Mutations in a minibinder directed at a Caballeronia DUF302 protein

The target was a DUF302 domain-containing protein from an unclassified Caballeronia, possibly a single domain of it: MTAHFVLKDFEGKRVELETEHSLETVLDRLRDACGKSSAGEIATLAQSARDSHAFEEKVKERCVGRSGFMIFGEFDHGAWLAIYGIRRPTVRVILGNPLIAITMMKLDVTAGLFAPVELLLSQRSLGSGTTAVYVRPSSLICTTENSDLRAAAVALDAKLAKLVLELCS

The starting design was a 75-residue minibinder: MSDEFVENLFEEAEEYLEFMKELGADEELLEELEEAKKEFEENGKVTEEMKELFAKIFTFFEKALDKVEEKQKKQ

Folding the sequences together gives this model.
Amino acid sequence: MTAHFVLKDFEGKRVELETEHSLETVLDRLRDACGKSSAGEIATLAQSARDSHAFEEKVKERCVGRSGFMIFGEFDHGAWLAIYGIRRPTVRVILGNPLIAITMMKLDVTAGLFAPVELLLSQRSLGSGTTAVYVRPSSLICTTENSDLRAAAVALDAKLAKLVLELCS
Amino acid sequence: MSDEFVENLFEEAEEYLEFMKELGADEELLEELEEAKKEFEENGKVTEEMKELFAKIFTFFEKALDKVEEKQKKQ
């Protein structure tokens, strides 16, 4: 037997913000602030680009929103929760930017486990407001002492926090 | 911190300044970034002082985001 598990502990920092704005409003703001793409589109752009400069220019031109992010997917959990009698609008959004991810992944490719990032938007149990939930990326990515990796991951932390604060303001 | 990383950070300096102000950064820190941006635009070179500045800025972000998070939990 040649395979075995290697365990690495880390402490994630979960961030939760509440806002009086409805889920629909917060989600509309998110879609407005972000571009849109897919893993397939990014792969196609990478395969067709002559070099990294050409790839980066295409990604900036086609995919990146004003927040610095693009949305890769939305999972509408609320739609299937209703079958179980849970009437709580809830959407998990996958968002990121390979031009941000490369700043971390060139130092540690396993940072790619946590890029793109995830944001959960859920209607609050009382009232019409929304809870926004994510985990601070650096708390997931920085599992070893590497100051350059930490700097890149904290830059991502700042971008994501700025976006979420804007959504909830 | 590589020169290329810092060059990319300067491309986003206005966004950093705006968010630093929102998070309550000292006027001195804001002025340091403004001066560093001007120097970079004039000379096109990344200095060790610029790298030290961004290290300080990211330390500020780490601490400031912790404070915002603590306030949210208490509400």

The site centered on a helical stretch of the target from Asp148 to Leu165, whose alanines (151, 155, 158 and 161) and Val154 formed a nonpolar strip bordered by charged residues. The binder laid helices 1 and 3 against this strip, and helix 3 also reached the target's Lys13 and Arg136, both in loops. All structures and binding outcomes here came from a predictive model, and none was measured experimentally. Each trial was made from the running best and compared with it.

Trial 1. E15D and L65V shortened two binder side chains. Glu15 in helix 1 had grazed the target's Lys162, while Leu65 in helix 3 had packed against Asp157 and Ala161 and hydrogen-bonded through its backbone to Arg136. The pair was predicted to be deleterious and was dropped. The model could not place the variant with confidence. Aspartate and valine both favor helices less than the residues they replaced, so either could have contributed.

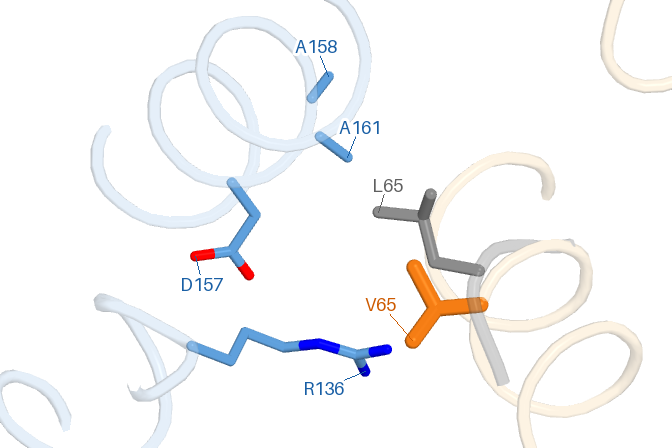
L65V, overlaid on the earlier pose near Arg136, Asp157, Ala158 and Ala161, with the old side chain gray, the new one orange and target residues blue. In every panel, a dashed line is a polar contact in that particular model; the text follows the consensus of the predictions, so the two can differ.

Trial 2. F5T removed a helix 1 ring that had rested on the target's Thr103, Ala151 and Ala152. Predicted affinity fell, and Phe5 stayed. Thr5 hydrogen-bonded to Asp148, as did the binder's Ser2, and the backbone bond of Met1 moved from Asp148 to Ser147. However, the binder's Phe58 lost Ala155 and its Glu62 lost Val154. The polar gains apparently did not repay the lost packing in this background.

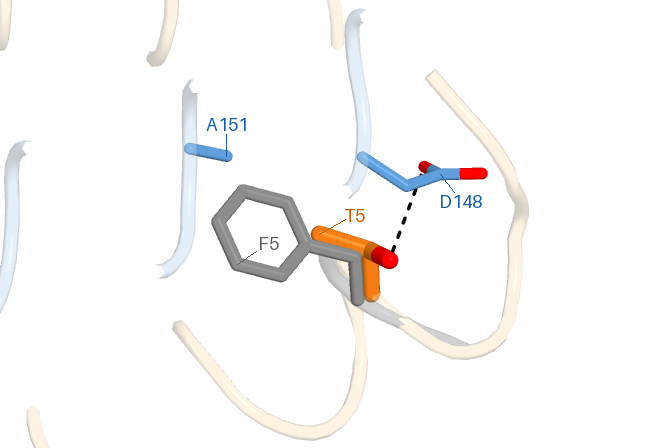
F5T near Asp148 and Ala151, with the old binder overlaid on the new pose.

Trial 3. F58M altered the helix 3 residue that covered the target's Ala151, Val154 and Ala155. The variant was predicted to bind better and became the running best. Met58 kept the same partners, and the binder's Glu4 gained a salt bridge to Lys106. A flexible chain may have settled onto these small side chains more easily than a rigid ring.

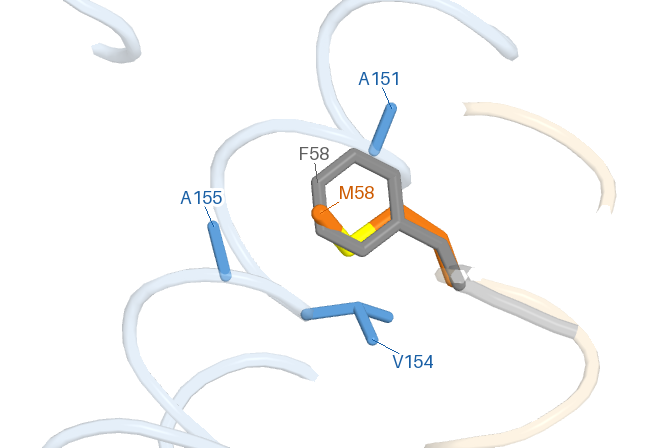
F58M against Ala151, Val154 and Ala155.

Trial 4. M1L changed the binder's first residue, whose backbone had hydrogen-bonded to the target's Asp148. It was computed to be unfavorable and was not kept. Leu1 made the same bond, so the contacts offered no explanation.

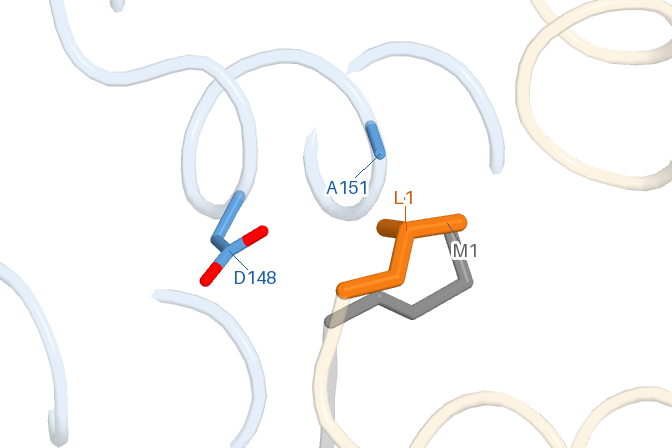
M1L beside Asp148 and Ala151.

Trial 5. M1L was paired with F40Y in helix 2. Met1 had made its backbone bond to Asp148, and Phe40 had no lasting contact with the target. This variant was far inferior by the score and was discarded. Leu1 kept the bond and Tyr40 stayed off the interface, but the binder's Phe5 lost Thr103 and its Glu69 lost Val15. Since M1L alone had cost less, the added hydroxyl probably did some harm, perhaps by disturbing the binder's own packing.

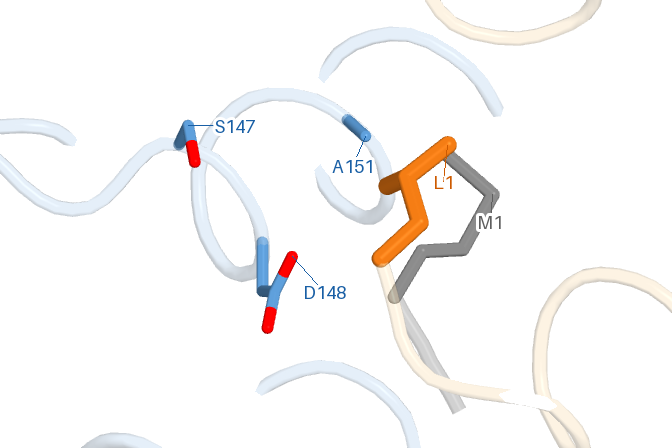
M1L near Ser147, Asp148 and Ala151.

Trial 6. E12Q, F19I and M58L were introduced together. Glu12 had formed a salt bridge with the target's Lys159, Phe19 had spanned Ala158, Ala161, Lys162 and Leu165, and Met58 had covered Ala151, Val154 and Ala155. Predicted affinity fell sharply, and none was retained. No reliable pose emerged. Loss of the charge or of the broad ring was a plausible cause, but the three effects could not be separated.

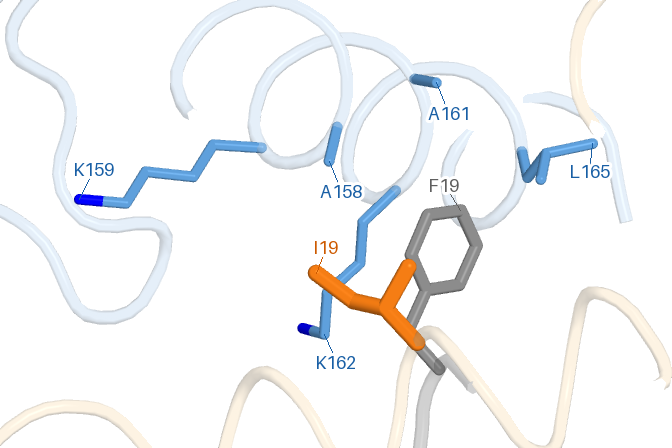
F19I among Ala158, Lys159, Ala161, Lys162 and Leu165.

Trial 7. E4D and E15P both lay in helix 1, where Glu4 had paired with the target's Lys106 and Glu15 had brushed Lys162. The combination was predicted to be strongly deleterious and was set aside. Asp4 only skimmed Lys106 and Pro15 only skimmed Lys162, although the binder's Tyr16 gained a hydrogen bond to the backbone of Ala155. The shorter acid may have lacked reach, and proline, having no amide hydrogen, may have strained the helix.

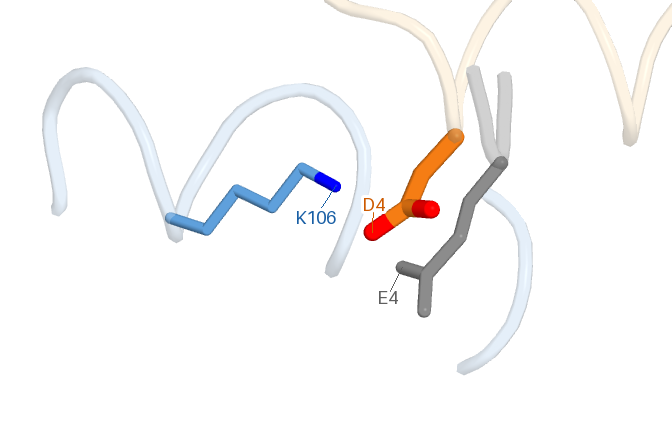
E4D opposite Lys106.

Trial 8. D66A removed a helix 3 carboxylate that had formed salt bridges with the target's Lys13 and Arg136. The variant was predicted to bind much worse, so Asp66 remained. Ala66 made only marginal contact with Arg136. As the sole mutation, it pointed to a need for negative charge beside these basic residues.

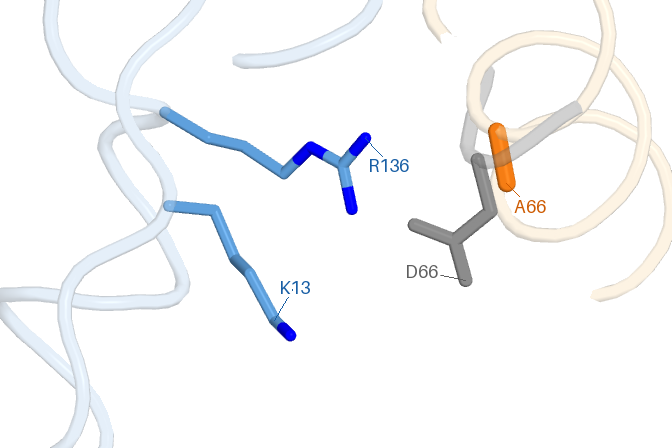
D66A facing Lys13 and Arg136.

Trial 9. S2V, F19M and E69Q were combined. Ser2 had lightly touched the target's Lys106, Phe19 had covered the patch from Ala158 to Leu165, and Glu69 had packed on Val15 while pairing with Arg136. The set was computed to be highly unfavorable and was abandoned. Its pose was uncertain. As in trial 6, loss of the Phe19 ring was a suspect, though again it was not isolated.

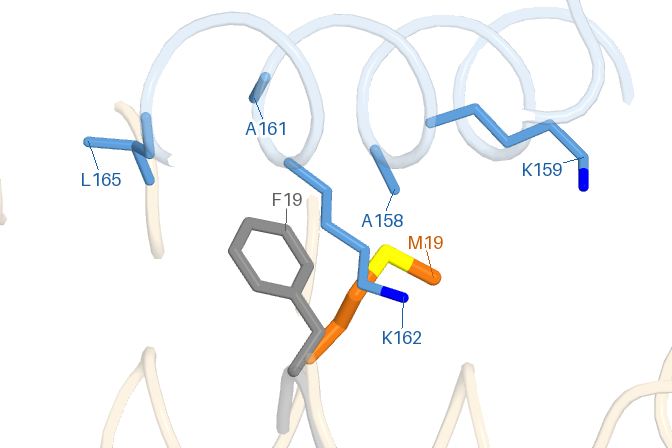
F19M, overlaid on the earlier pose near Ala158, Lys159, Ala161, Lys162 and Leu165.

Trial 10. L65F enlarged the residue that had packed against the target's Asp157 and Ala161 and bonded through its backbone to Arg136. Predicted affinity fell steeply, and leucine was retained. Phe65 kept those contacts and added Ala158, but the binder lost the salt bridges from Glu4 to Lys106 and from Asp66 to Lys13, along with the packing of Glu69 on Val15. The ring was probably too bulky, shifting the binder away from its other partners.

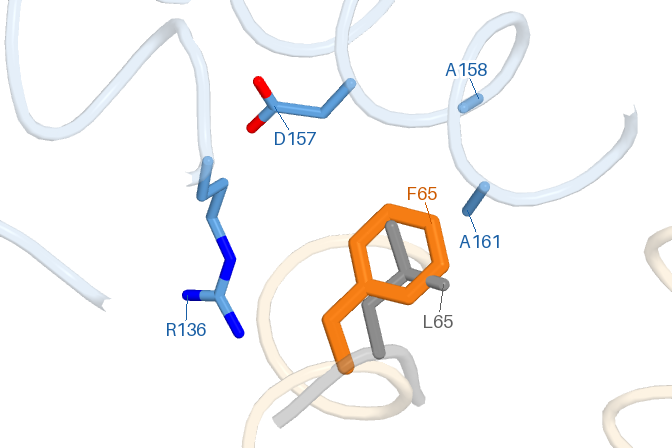
L65F among Arg136, Asp157, Ala158 and Ala161.

Trial 11. E12R reversed the charge that had paired with the target's Lys159, and K73I replaced a helix 3 lysine that had scarcely reached Arg14. By the score, the result was greatly inferior, leaving the running best unchanged. No dependable binding arrangement was found. Repulsion between Arg12 and Lys159 was a likely contributor, although K73I could not be excluded.

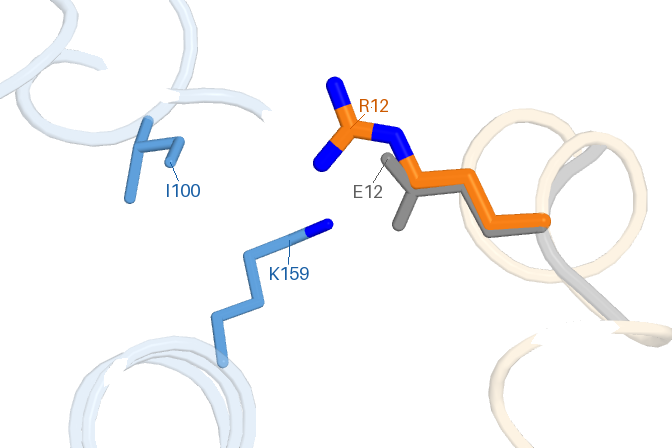
E12R, overlaid on the earlier pose near Ile100 and Lys159.

Trial 12. M1L, F5T and M58V were made together. Met1 had bonded through its backbone to the target's Asp148, Phe5 had packed on Thr103 and Ala152, and Met58 had covered Ala151, Val154 and Ala155. The combination was predicted to be beneficial, and all three were carried forward. Leu1 packed on Ser147 and Asp148, Thr5 and Ser2 hydrogen-bonded to Asp148, and Val58 kept Ala151 and Val154. The binder's Glu15 also gained a salt bridge to Lys159. M1L and F5T had each been unfavorable alone, in earlier backgrounds. Smaller residues at both 5 and 58 may have let the binder sit closer around Asp148, but no single mutation could be credited.

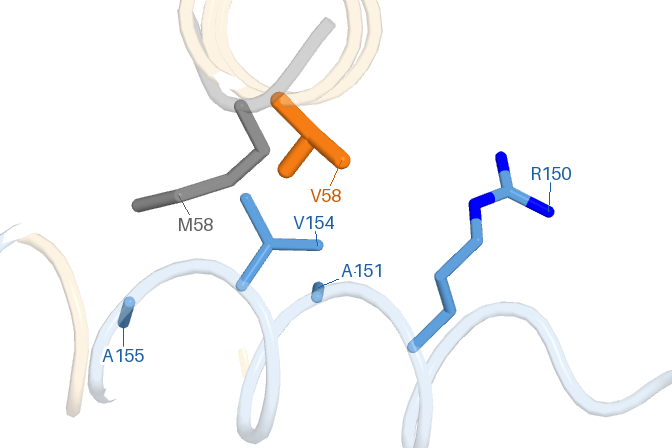
M58V near Arg150, Ala151, Val154 and Ala155.

Trial 13. D66W put a large aromatic residue in place of the acid that paired with the target's Lys13 and Arg136. It was predicted to bind worse and was not adopted. Trp66 merely grazed Arg136. With both small and large uncharged replacements disfavored, the missing salt bridges were the simplest explanation.

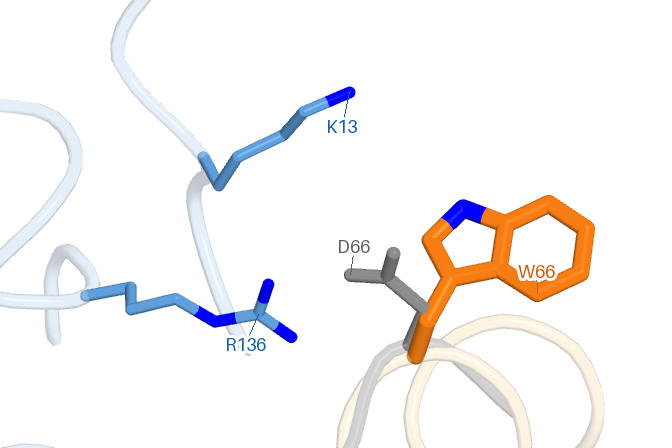
D66W beside Lys13 and Arg136.

Trial 14. E12R was combined with L65A. Glu12 had paired with the target's Lys159, and Leu65 had packed on Asp157 and Ala161. A large fall in predicted affinity followed, and both were discarded. The binder took a different pose, with Arg12 packing on the target's Glu16 and hydrogen-bonding to its backbone, and Ala65 lying against Lys159. Charge reversal and lost packing may together have undermined the original arrangement.

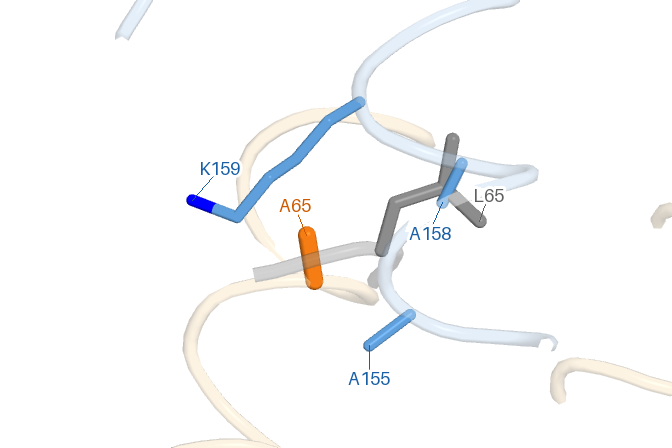
L65A near Ala155, Ala158 and Lys159, with the old binder overlaid on the new pose.

Trial 15. Y16E and L65Y changed a helix 1 tyrosine that had skirted the target's Ala155 and the leucine that lay on Asp157 and Ala161. The pair was computed to be very unfavorable and went no further. Glu16 remained marginal. Tyr65 packed on Arg136, Asp157, Ala158 and Ala161 and hydrogen-bonded to the Ala158 backbone, yet Asp66 again lost Lys13 and Glu69 lost Val15. The resemblance to L65F suggested crowding, though an acid beside the nonpolar strip may have added to the cost.

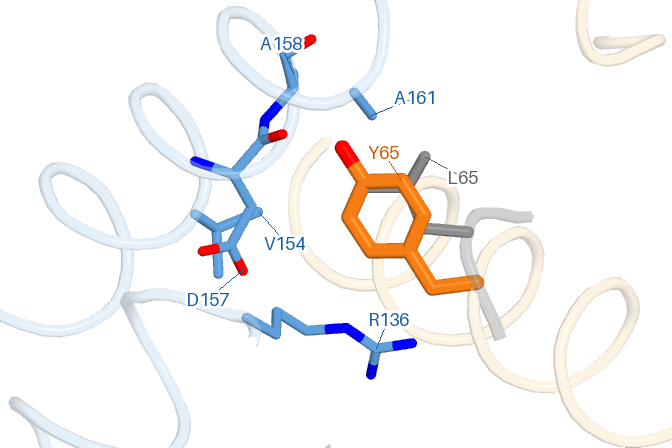
L65Y among Arg136, Val154, Asp157, Ala158 and Ala161.

Trial 16. S2G removed a hydroxyl that, along with the serine's backbone, had hydrogen-bonded to the target's Asp148, and F61L replaced a helix 3 ring resting on Ala158. The variant was inferior by the score and was dropped. Gly2 kept only the backbone bond, while Leu61 touched both Val154 and Ala158. The lost hydrogen bond, glycine's flexibility or the missing ring could each have been responsible.

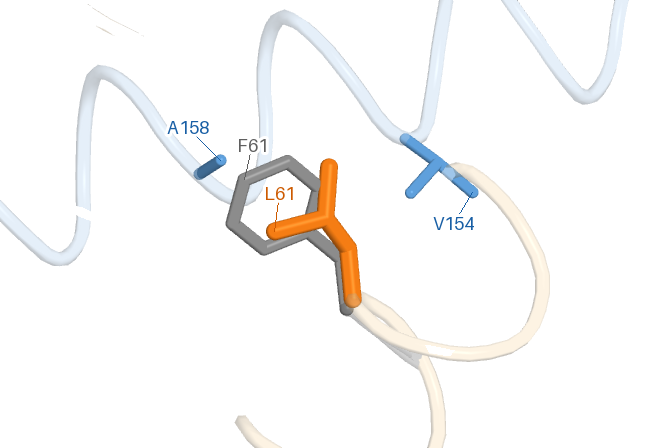
F61L against Val154 and Ala158.

Trial 17. Y16F and E69A were tested together. Tyr16 had made slight contact with the target's Ala155, and Glu69 had packed on Val15 and formed a salt bridge with Arg136. Predicted affinity rose, making this the running best. Phe16 packed on Ala155, whereas Ala69 had no persistent target contact. Removing the hydroxyl may have suited the nonpolar strip, and alanine may have steadied helix 3. Whichever mattered more, the Glu69 salt bridge appeared dispensable here.

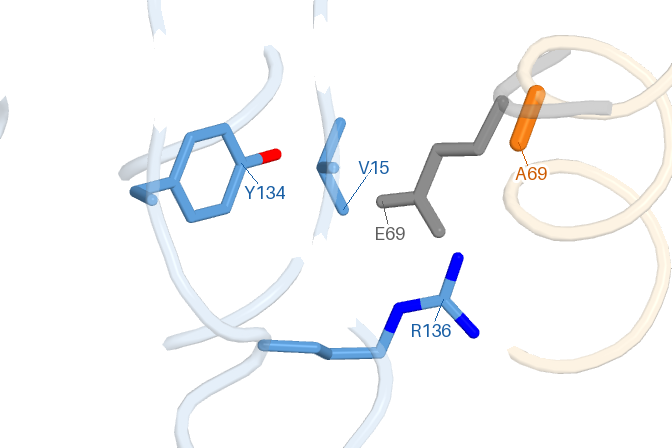
E69A near Val15, Tyr134 and Arg136.

Trial 18. E12D shortened the acid paired with the target's Lys159, while K56R and K63N changed helix 3 residues that had stayed clear of the target. The set was predicted to be neutral, and the running best stood. Asp12 kept the salt bridge, Arg56 and Asn63 remained off the interface, and the binder's Glu15 gained packing on Lys162. Charge seemed to matter more than length at position 12.

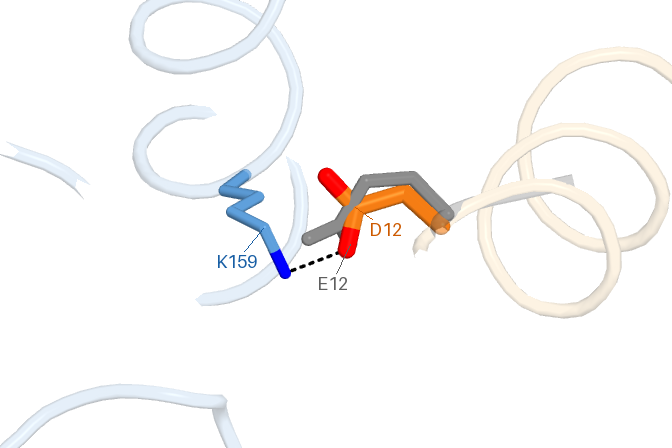
E12D opposite Lys159.

The best design overall came from trial 17 and differed from the start by M1L, F5T, Y16F, F58V and E69A. It was predicted to bind far better than the starting design, with a confidently modelled interface.

Its sequence was: LSDETVENLFEEAEEFLEFMKELGADEELLEELEEAKKEFEENGKVTEEMKELFAKIVTFFEKALDKVAEKQKKQ

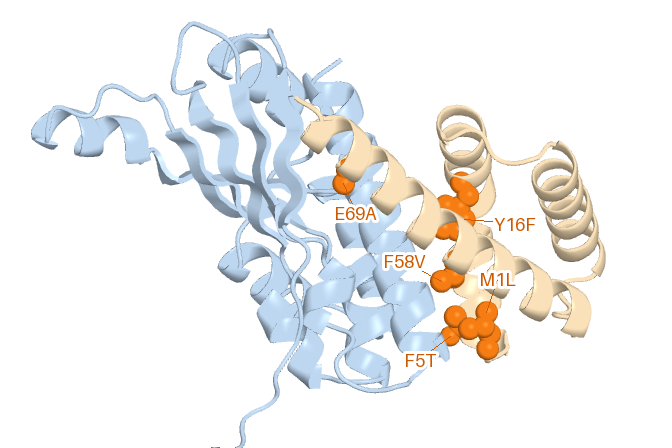
The whole final complex, with the target pale blue, the binder pale orange and side chains that differ from the start as orange spheres.

Overall, the predictions favored closely fitted nonpolar side chains over the target's alanine-rich strip. At binder position 58, over Ala151 and Val154, methionine was preferred to phenylalanine, and valine served in combination with Leu1 and Thr5. Position 65 did best as leucine against Asp157 and Ala161. Phe16 on Ala155, Phe61 on Ala158 and Phe19 across Ala158 to Leu165 completed the cover, although these positions were varied only alongside others.

Around the strip, the predictions favored acids facing the target's basic residues, most clearly Asp66 at Lys13 and Arg136, and either glutamate or aspartate at position 12 for Lys159. In the final model, Glu4 also paired with Lys106, Glu15 with Lys159, Glu18 with Lys162 and Glu62 with Arg150, while the hydroxyls of Ser2 and Thr5 engaged Asp148. The predictions argued against removing the charge at 66 or placing a ring at 65, even one that added contacts. On evidence from combined mutations only, they also disfavored arginine at 12, a smaller residue at 65, replacement of Phe19 and proline within helix 1.